Interviewer: The target is the YgiT-type zinc finger protein from Cupriavidus.

Target sequence: MSIARIHEGDRSKAICPDCGKVVGTTFVRRDVSVGDSRKRVAENILVAVCDACGEVVAIPSESTAAICEANRDV

Starting minibinder: SEEAFKLYYKEVNTQVGLLMEEEGSLSIEILEEVFDLMEEMIRNESEEKFEKLLERKDDVKKELEEKEDEMDEDEYFMFIMEVLRELLREIFLN

Computed backbone of the complex, before any changes:
């Protein structure tokens, strides 16, 4: 398993607030709307979804950087 | 802001989960990587928020360390995330 980079299909664990426990997760790519207005979309972003309920529960650092950059555009 | 809080919570959730998978367990020394991540992302937001984190960091680390041997791995993961969630709320949501 590569530590330096997360790939689509990789698995991990995270807290799922909806399930109220530690769950298994799968990394997938999604388009993510940013900001209250949802005018901006961060495309093809790695996120982790709960294997039990399908909600996005975790977002790796490379993805949050992209989201923050998209949200900070003037 | 609430958007920043939600995003950074999910980032912390990722890092703790990856460390648990990689190391097989969580300990205060392994959690240093989580605090390093939090410092970096919060410093990029605001010097004021970064200073708030530094004021709270030692107390939070001691709280996590005290409970490390009292819980199984999943319970400790949940405890870590509840403590860090509250810290992030304090920093980002007043």
């Amino acid at each position: 398993m590569s530590i330096a980079r997360i790939h689509e299909g990789d698995r991990s664990k995270a807290i799922c607030p909806d399930c109220g426990k530690v769950v298994g997760t799968t990394f997938v790519r999604r388009d993510v709307s940013v900001g209250d207005s949802r005018k901006r979309v961060a495309e093809n972003i790695l996120v982790a979804v709960c294997d039990a309920c399908g909600e996005v529960v975790a977002i790796p650092s490379e993805s949050t950087a992209a989201i923050c950059e998209a949200n900070r555009d003037v | 802001s609430e958007e920043a809080f939600k995003l950074y919570y999910k980032e912390v959730n990722t890092q703790v989960g990856l460390l648990m998978e990689e190391e097989g367990s969580l300990s205060i020394e392994i959690l240093e990587e989580v605090f390093d991540l939090m410092e970096e992302m919060i410093r990029n937001e605001s010097e004021e928020k970064f200073e708030k984190l530094l004021e709270r960091k030692d107390d939070v680390k001691k709280e996590l360390e005290e409970k490390e041997d009292e819980m199984d791995e999943d319970e400790y993961f949940m405890f870590i995330m509840e403590v860090l969630r509250e810290l992030l709320r304090e920093i980002f949501l007043n």

Designer: Every structure and binding effect here is a computational prediction, not a measurement.

Interviewer: Say the first trial puts L7->Q/E11->R/E45->A/M78->H into the binder. Gain, loss or no real change?

Designer: In helix 1, L7 touches target T64, and E11 hydrogen-bonds to target S61 and T64. In helix 4, M78 meets target I15 and K21, while helix 2's E45 has no lasting partner. The prediction is a large loss. No reliable bound arrangement emerges, so contacts cannot explain it.

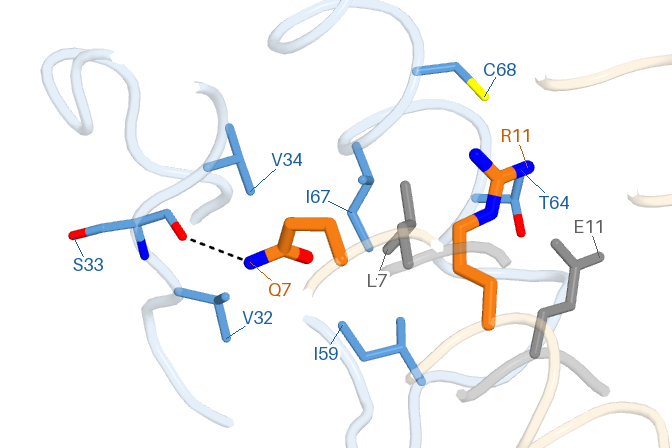
E11->R and L7->Q near target I59, T64 and I67, with old side chains gray, new ones orange and target residues blue. In every panel, a dashed line is a polar contact in that particular model; the discussion ignores those that don't recur across predictions.

Interviewer: Does L7->F/E11->Q, at those same helix 1 sites, affect binding?

Designer: It seems to: predicted binding weakens sharply. F7 keeps target T64, but Q11 only grazes the target, and binder K10 loses its backbone hydrogen bond to target I59. That loosening may be the cost.

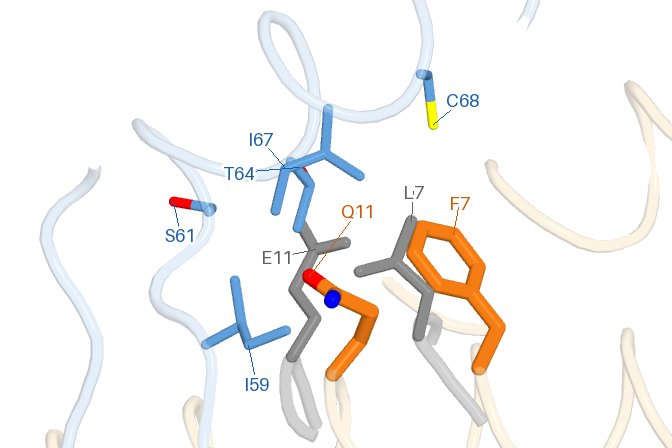
E11->Q and L7->F near target I59, S61 and T64.

Interviewer: Would E21->Q/E45->I help or hurt?

Designer: E21, late in helix 1, rests against target S12, and E45 is free. Neither, really, in the prediction. Q21 keeps that contact and I45 finds none, so neither charge appears essential.

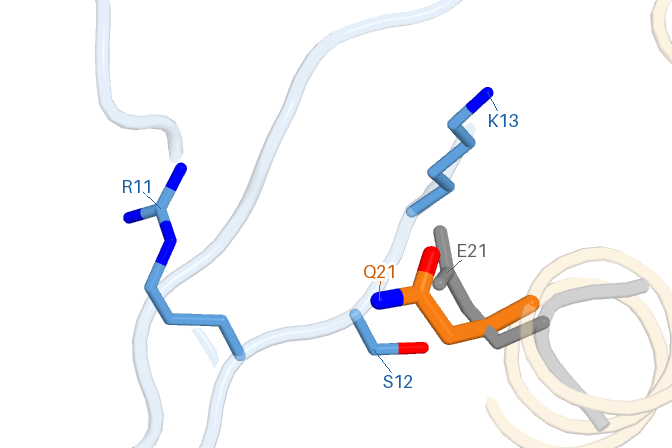
E21->Q near target R11, S12 and K13.

Interviewer: Does L7->F/Y8->R/L18->F/L37->M compromise binding?

Designer: L7 meets target T64, L18 meets target F27, L37 skims target S61, and Y8 has no regular partner. Yes, predicted binding suffers badly. F7 shifts to target I59 and I67, and F18 adds target I6, but hydrogen bonds from binder E11 to target S61 and binder G17 to target S12 disappear. The bulkier rings may displace helix 1.

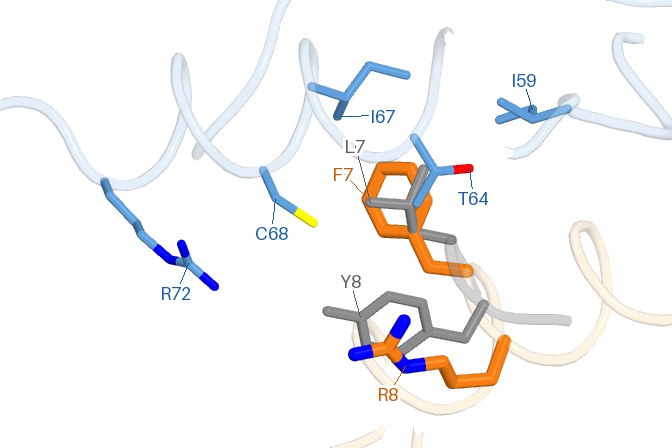
L7->F and Y8->R near target I59, T64 and I67.

Interviewer: Does E11->N/L18->R/E45->Y/F77->L bring stronger binding?

Designer: The first three sites are familiar, and helix 4's F77 covers target K13, A14, I15 and V22. No, predicted binding is far weaker. N11 loses target S61, R18 trades target F27 for I6, and L77 keeps only target V22. Leucine is probably too small for that patch, though the other substitutions share suspicion.

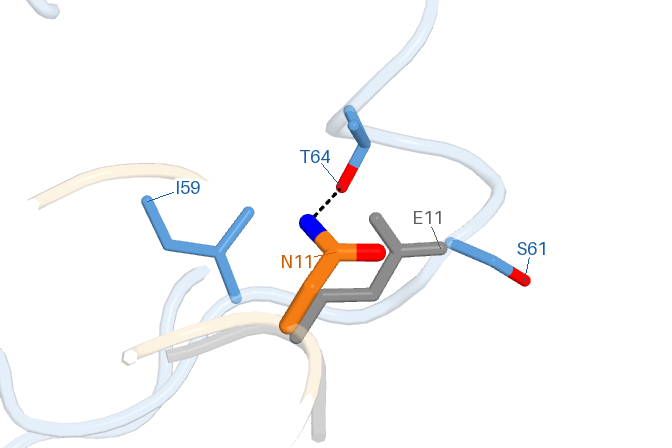
E11->N near target I59, S61 and T64.

Interviewer: Say we try E11->R/F77->Y. Which way does it go?

Designer: That alters the partners of both the target's S61 helix and its I15 strand. A large predicted loss. R11 holds only target T64, Y77 only target V22, and binder T14 and L18 leave target F27. Tyrosine's hydroxyl may suit the mostly nonpolar patch poorly.

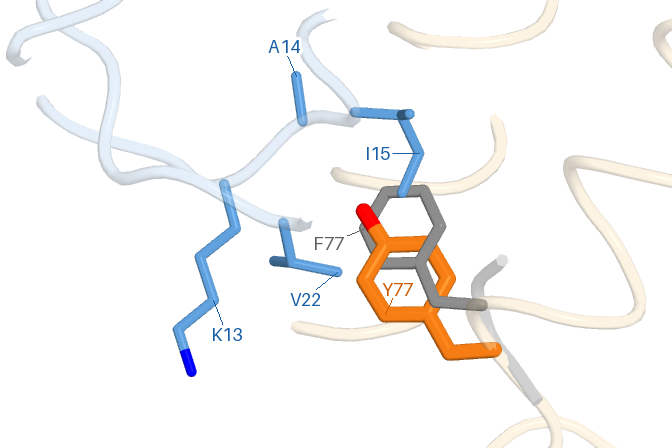
F77->Y near target K13, A14, I15 and V22.

Interviewer: Does E3->D/E11->P/E22->D/F77->L affect binding?

Designer: E3 and E22, in helix 1, have no stable partners, unlike E11 and F77. It seems to: predicted binding falls steeply, with no dependable placement on the target. Proline lacks the backbone hydrogen a helix needs and could distort helix 1.

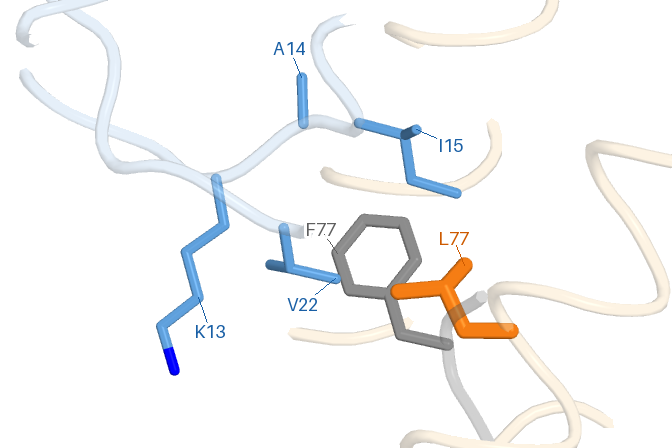
F77->L near target K13, A14, I15 and V22.

Interviewer: Would E3->F/E70->S help or hurt?

Designer: Neither E3 nor the loop residue E70 consistently reaches the target. Help, the prediction says, and this becomes the current lead. F3 nestles against target V34, G35, D36 and I67, with a backbone hydrogen bond to D36. S70 stays unengaged, so the ring is the likelier cause, covering nonpolar surface and removing a negative charge near target D36.

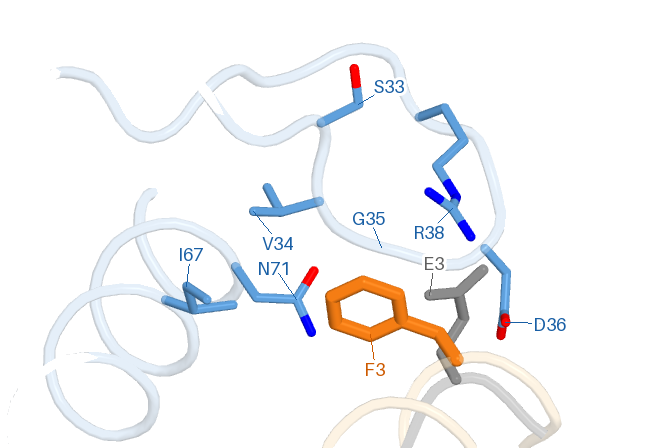
E3->F near target V34, G35, D36 and I67.

Interviewer: Does N13->E/F77->Y compromise the current lead?

Designer: Helix 1's N13 touches target A14 and I15 and hydrogen-bonds to the backbone of target I15 and V57, and F77 shares the I15 patch. Yes, predicted binding is severely compromised. E13 merely brushes target A58, although Y77 bonds to target K13's backbone. Asparagine can both donate and accept hydrogen bonds while glutamate only accepts, which may explain the broken bridge.

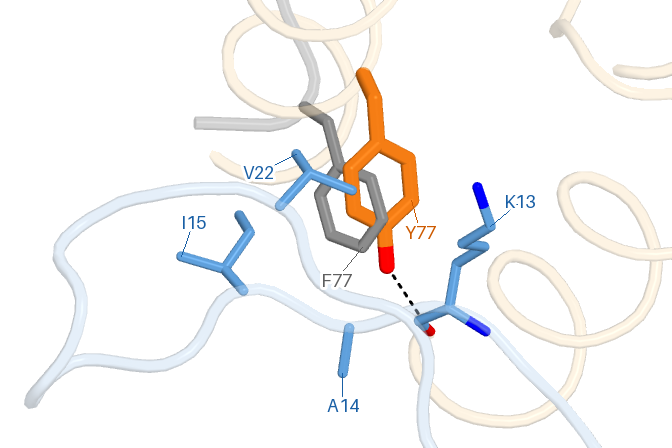
F77->Y near target K13, A14, I15 and V22.

Interviewer: Does E2->N/K10->E bind more strongly?

Designer: E2 grazes target D36. K10 lies along target V56 through I59, with that backbone bond to I59. No, predicted binding weakens greatly. N2 loses touch, and E10 keeps I59 alone, without the bond. Lysine's long hydrocarbon stem probably covers this nonpolar stretch better than glutamate can.

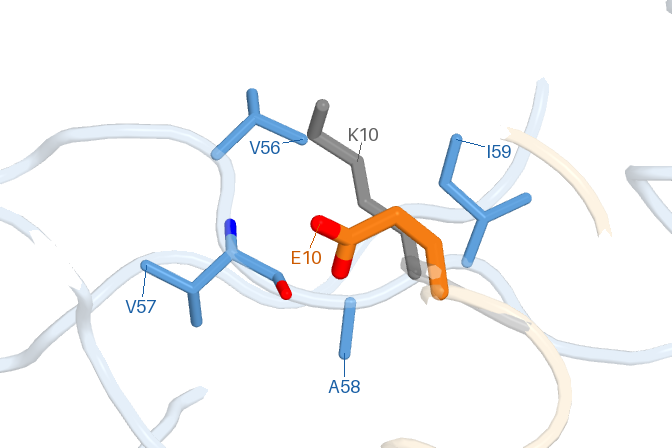
K10->E near target V56, V57, A58 and I59.

Interviewer: Say we make L7->R/E11->Q. Gain or loss?

Designer: L7 now touches target T64 and I67, while E11 still bonds to target S61 and T64. A heavy predicted loss. R7 retains only I67, and Q11 only T64. A charge beside isoleucine may be a poor replacement for leucine.

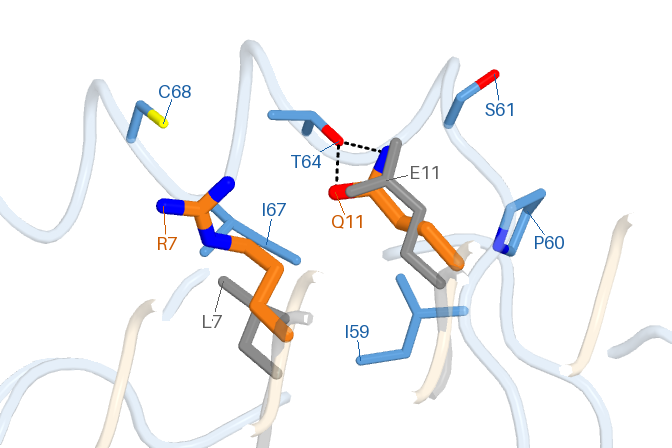
E11->Q and L7->R near target S61, T64 and I67.

Interviewer: Does F3->W/E11->A/L18->M/E33->D affect binding?

Designer: F3 and E11 hold the sites just described, L18 skims target I6 and S12, and helix 2's E33 hydrogen-bonds to target M1's backbone. It seems to: predicted binding weakens. W3 adds target N71 and M18 draws closer to the target, but W3 lacks the D36 bond, A11 hardly reaches anything and D33 lets go. Shortening those last two side chains may outweigh the additions.

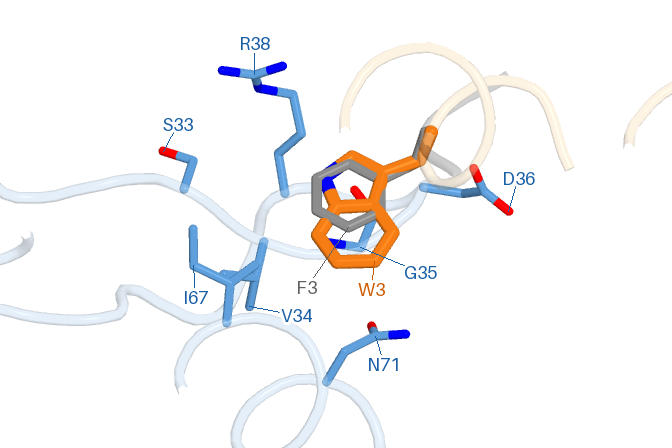
F3->W near target V34, D36, I67 and N71.

Interviewer: Would E11->I/T14->A/K62->R/E86->D help or hurt?

Designer: Near E11, T14 touches target F27, I59 and P60 and bonds to I59's backbone. K62 in helix 3 and E86 in helix 4 have no regular partners. Help, by prediction, so all four carry forward in the current lead. I11 fits against target I59, S61 and T64, A14 sits on target A58 and I59, and R62 and D86 remain free. Snug nonpolar contact apparently compensates for the lost hydrogen bonds, though no substitution earns the credit alone.

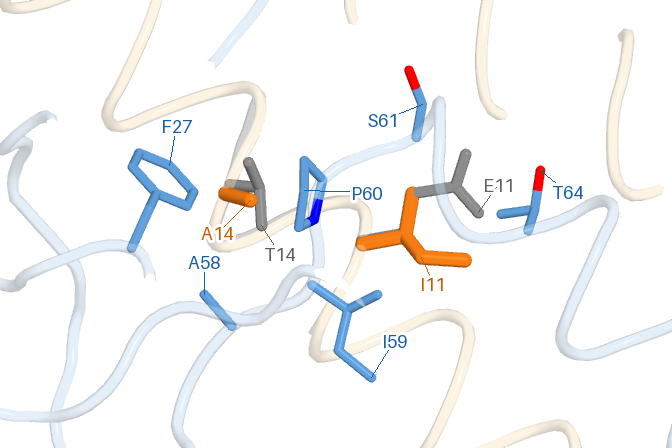
T14->A and E11->I near target A58, I59, S61 and T64.

Interviewer: Does S1->M/Q15->I/E21->R/E33->M compromise binding?

Designer: The first three lightly touch the target: S1 at D36, Q15 at M1 and S61, E21 at S12 and K13. E33 has its bond to target M1. Yes, predicted binding drops. R21 bonds to target R11's backbone, but the new residues at 1 and 15 disengage, M33 cannot keep the bond, and binder I11 and L37 leave target S61. Those losses plausibly dominate.

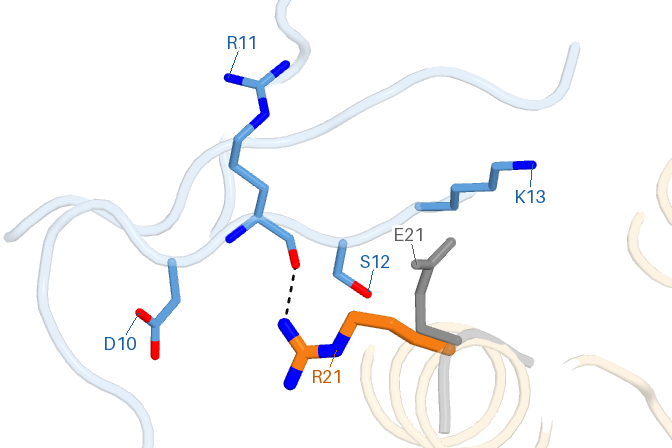
E21->R near target D10, R11, S12 and K13.

Interviewer: Does E2->A/M20->R/E22->N/L37->F strengthen binding?

Designer: E2 grazes target D36, M20 touches target K13, E22 is free and L37 meets target S61. No, predicted binding about matches the current lead. A2 and F37 keep their contacts, N22 skims target S2, and R20 brings positive charge near target K13. Binder L19 gains target I3, perhaps offsetting any repulsion.

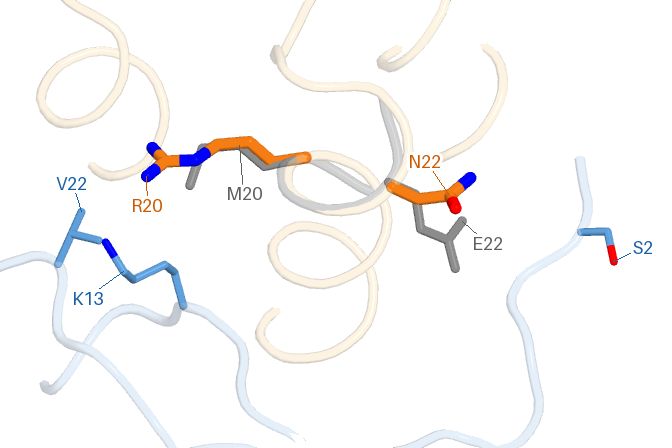
M20->R and E22->N near target S2, K13 and V22.

Interviewer: Say we introduce I11->E/M20->A/E33->M/E63->K. Gain, loss or no change?

Designer: I11 covers target I59, S61 and T64, M20 touches target K13, E33 bonds to target M1, and helix 3's E63 is free. A predicted loss. A20 keeps its contact and K63 finds none. E11 regains its hydrogen bonds but drops target I59, and M33 detaches. Either could be responsible.

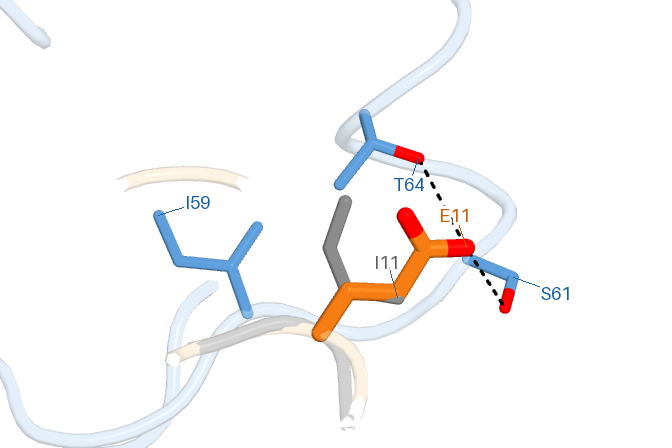
I11->E near target I59, S61 and T64.

Interviewer: Which design comes out best?

Designer: The one from trial 13, carrying E3->F/E11->I/T14->A/K62->R/E70->S/E86->D and predicted to bind far better than the start.

Final sequence: SEFAFKLYYKIVNAQVGLLMEEEGSLSIEILEEVFDLMEEMIRNESEEKFEKLLERKDDVKRELEEKEDSMDEDEYFMFIMEVLRDLLREIFLN

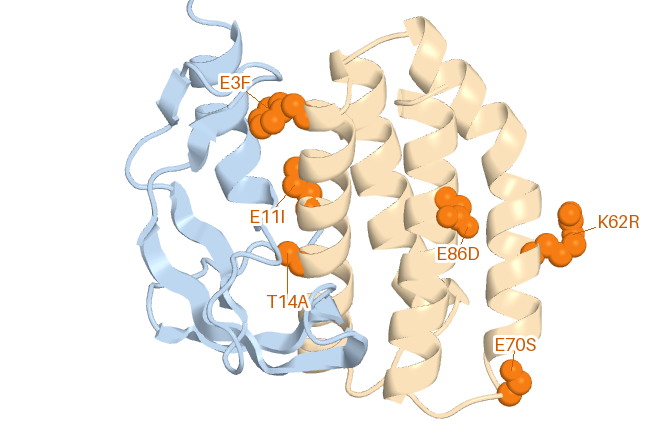
The final complex, with the target pale blue, the binder pale orange and side chains that differ from the start as orange spheres.

Interviewer: What does this target want from a binder?

Designer: The predictions favor a largely nonpolar helix 1 face: phenylalanine at 3 by target V34 and I67, leucine at 7, and isoleucine at 11 paired with a small alanine at 14 around target I59. They favor K10's long stem and N13's amide along the target's V57 stretch, and E33 reaching target M1's backbone. In helix 4, F77, M78 and M81 cover target I15.

They disfavor designs with glutamate at 10 or 13, leucine or tyrosine at 77, polar or bulky replacements at 7, proline within helix 1, or loss of E33. Substitutions always come in groups here, so each single-position preference is an inference.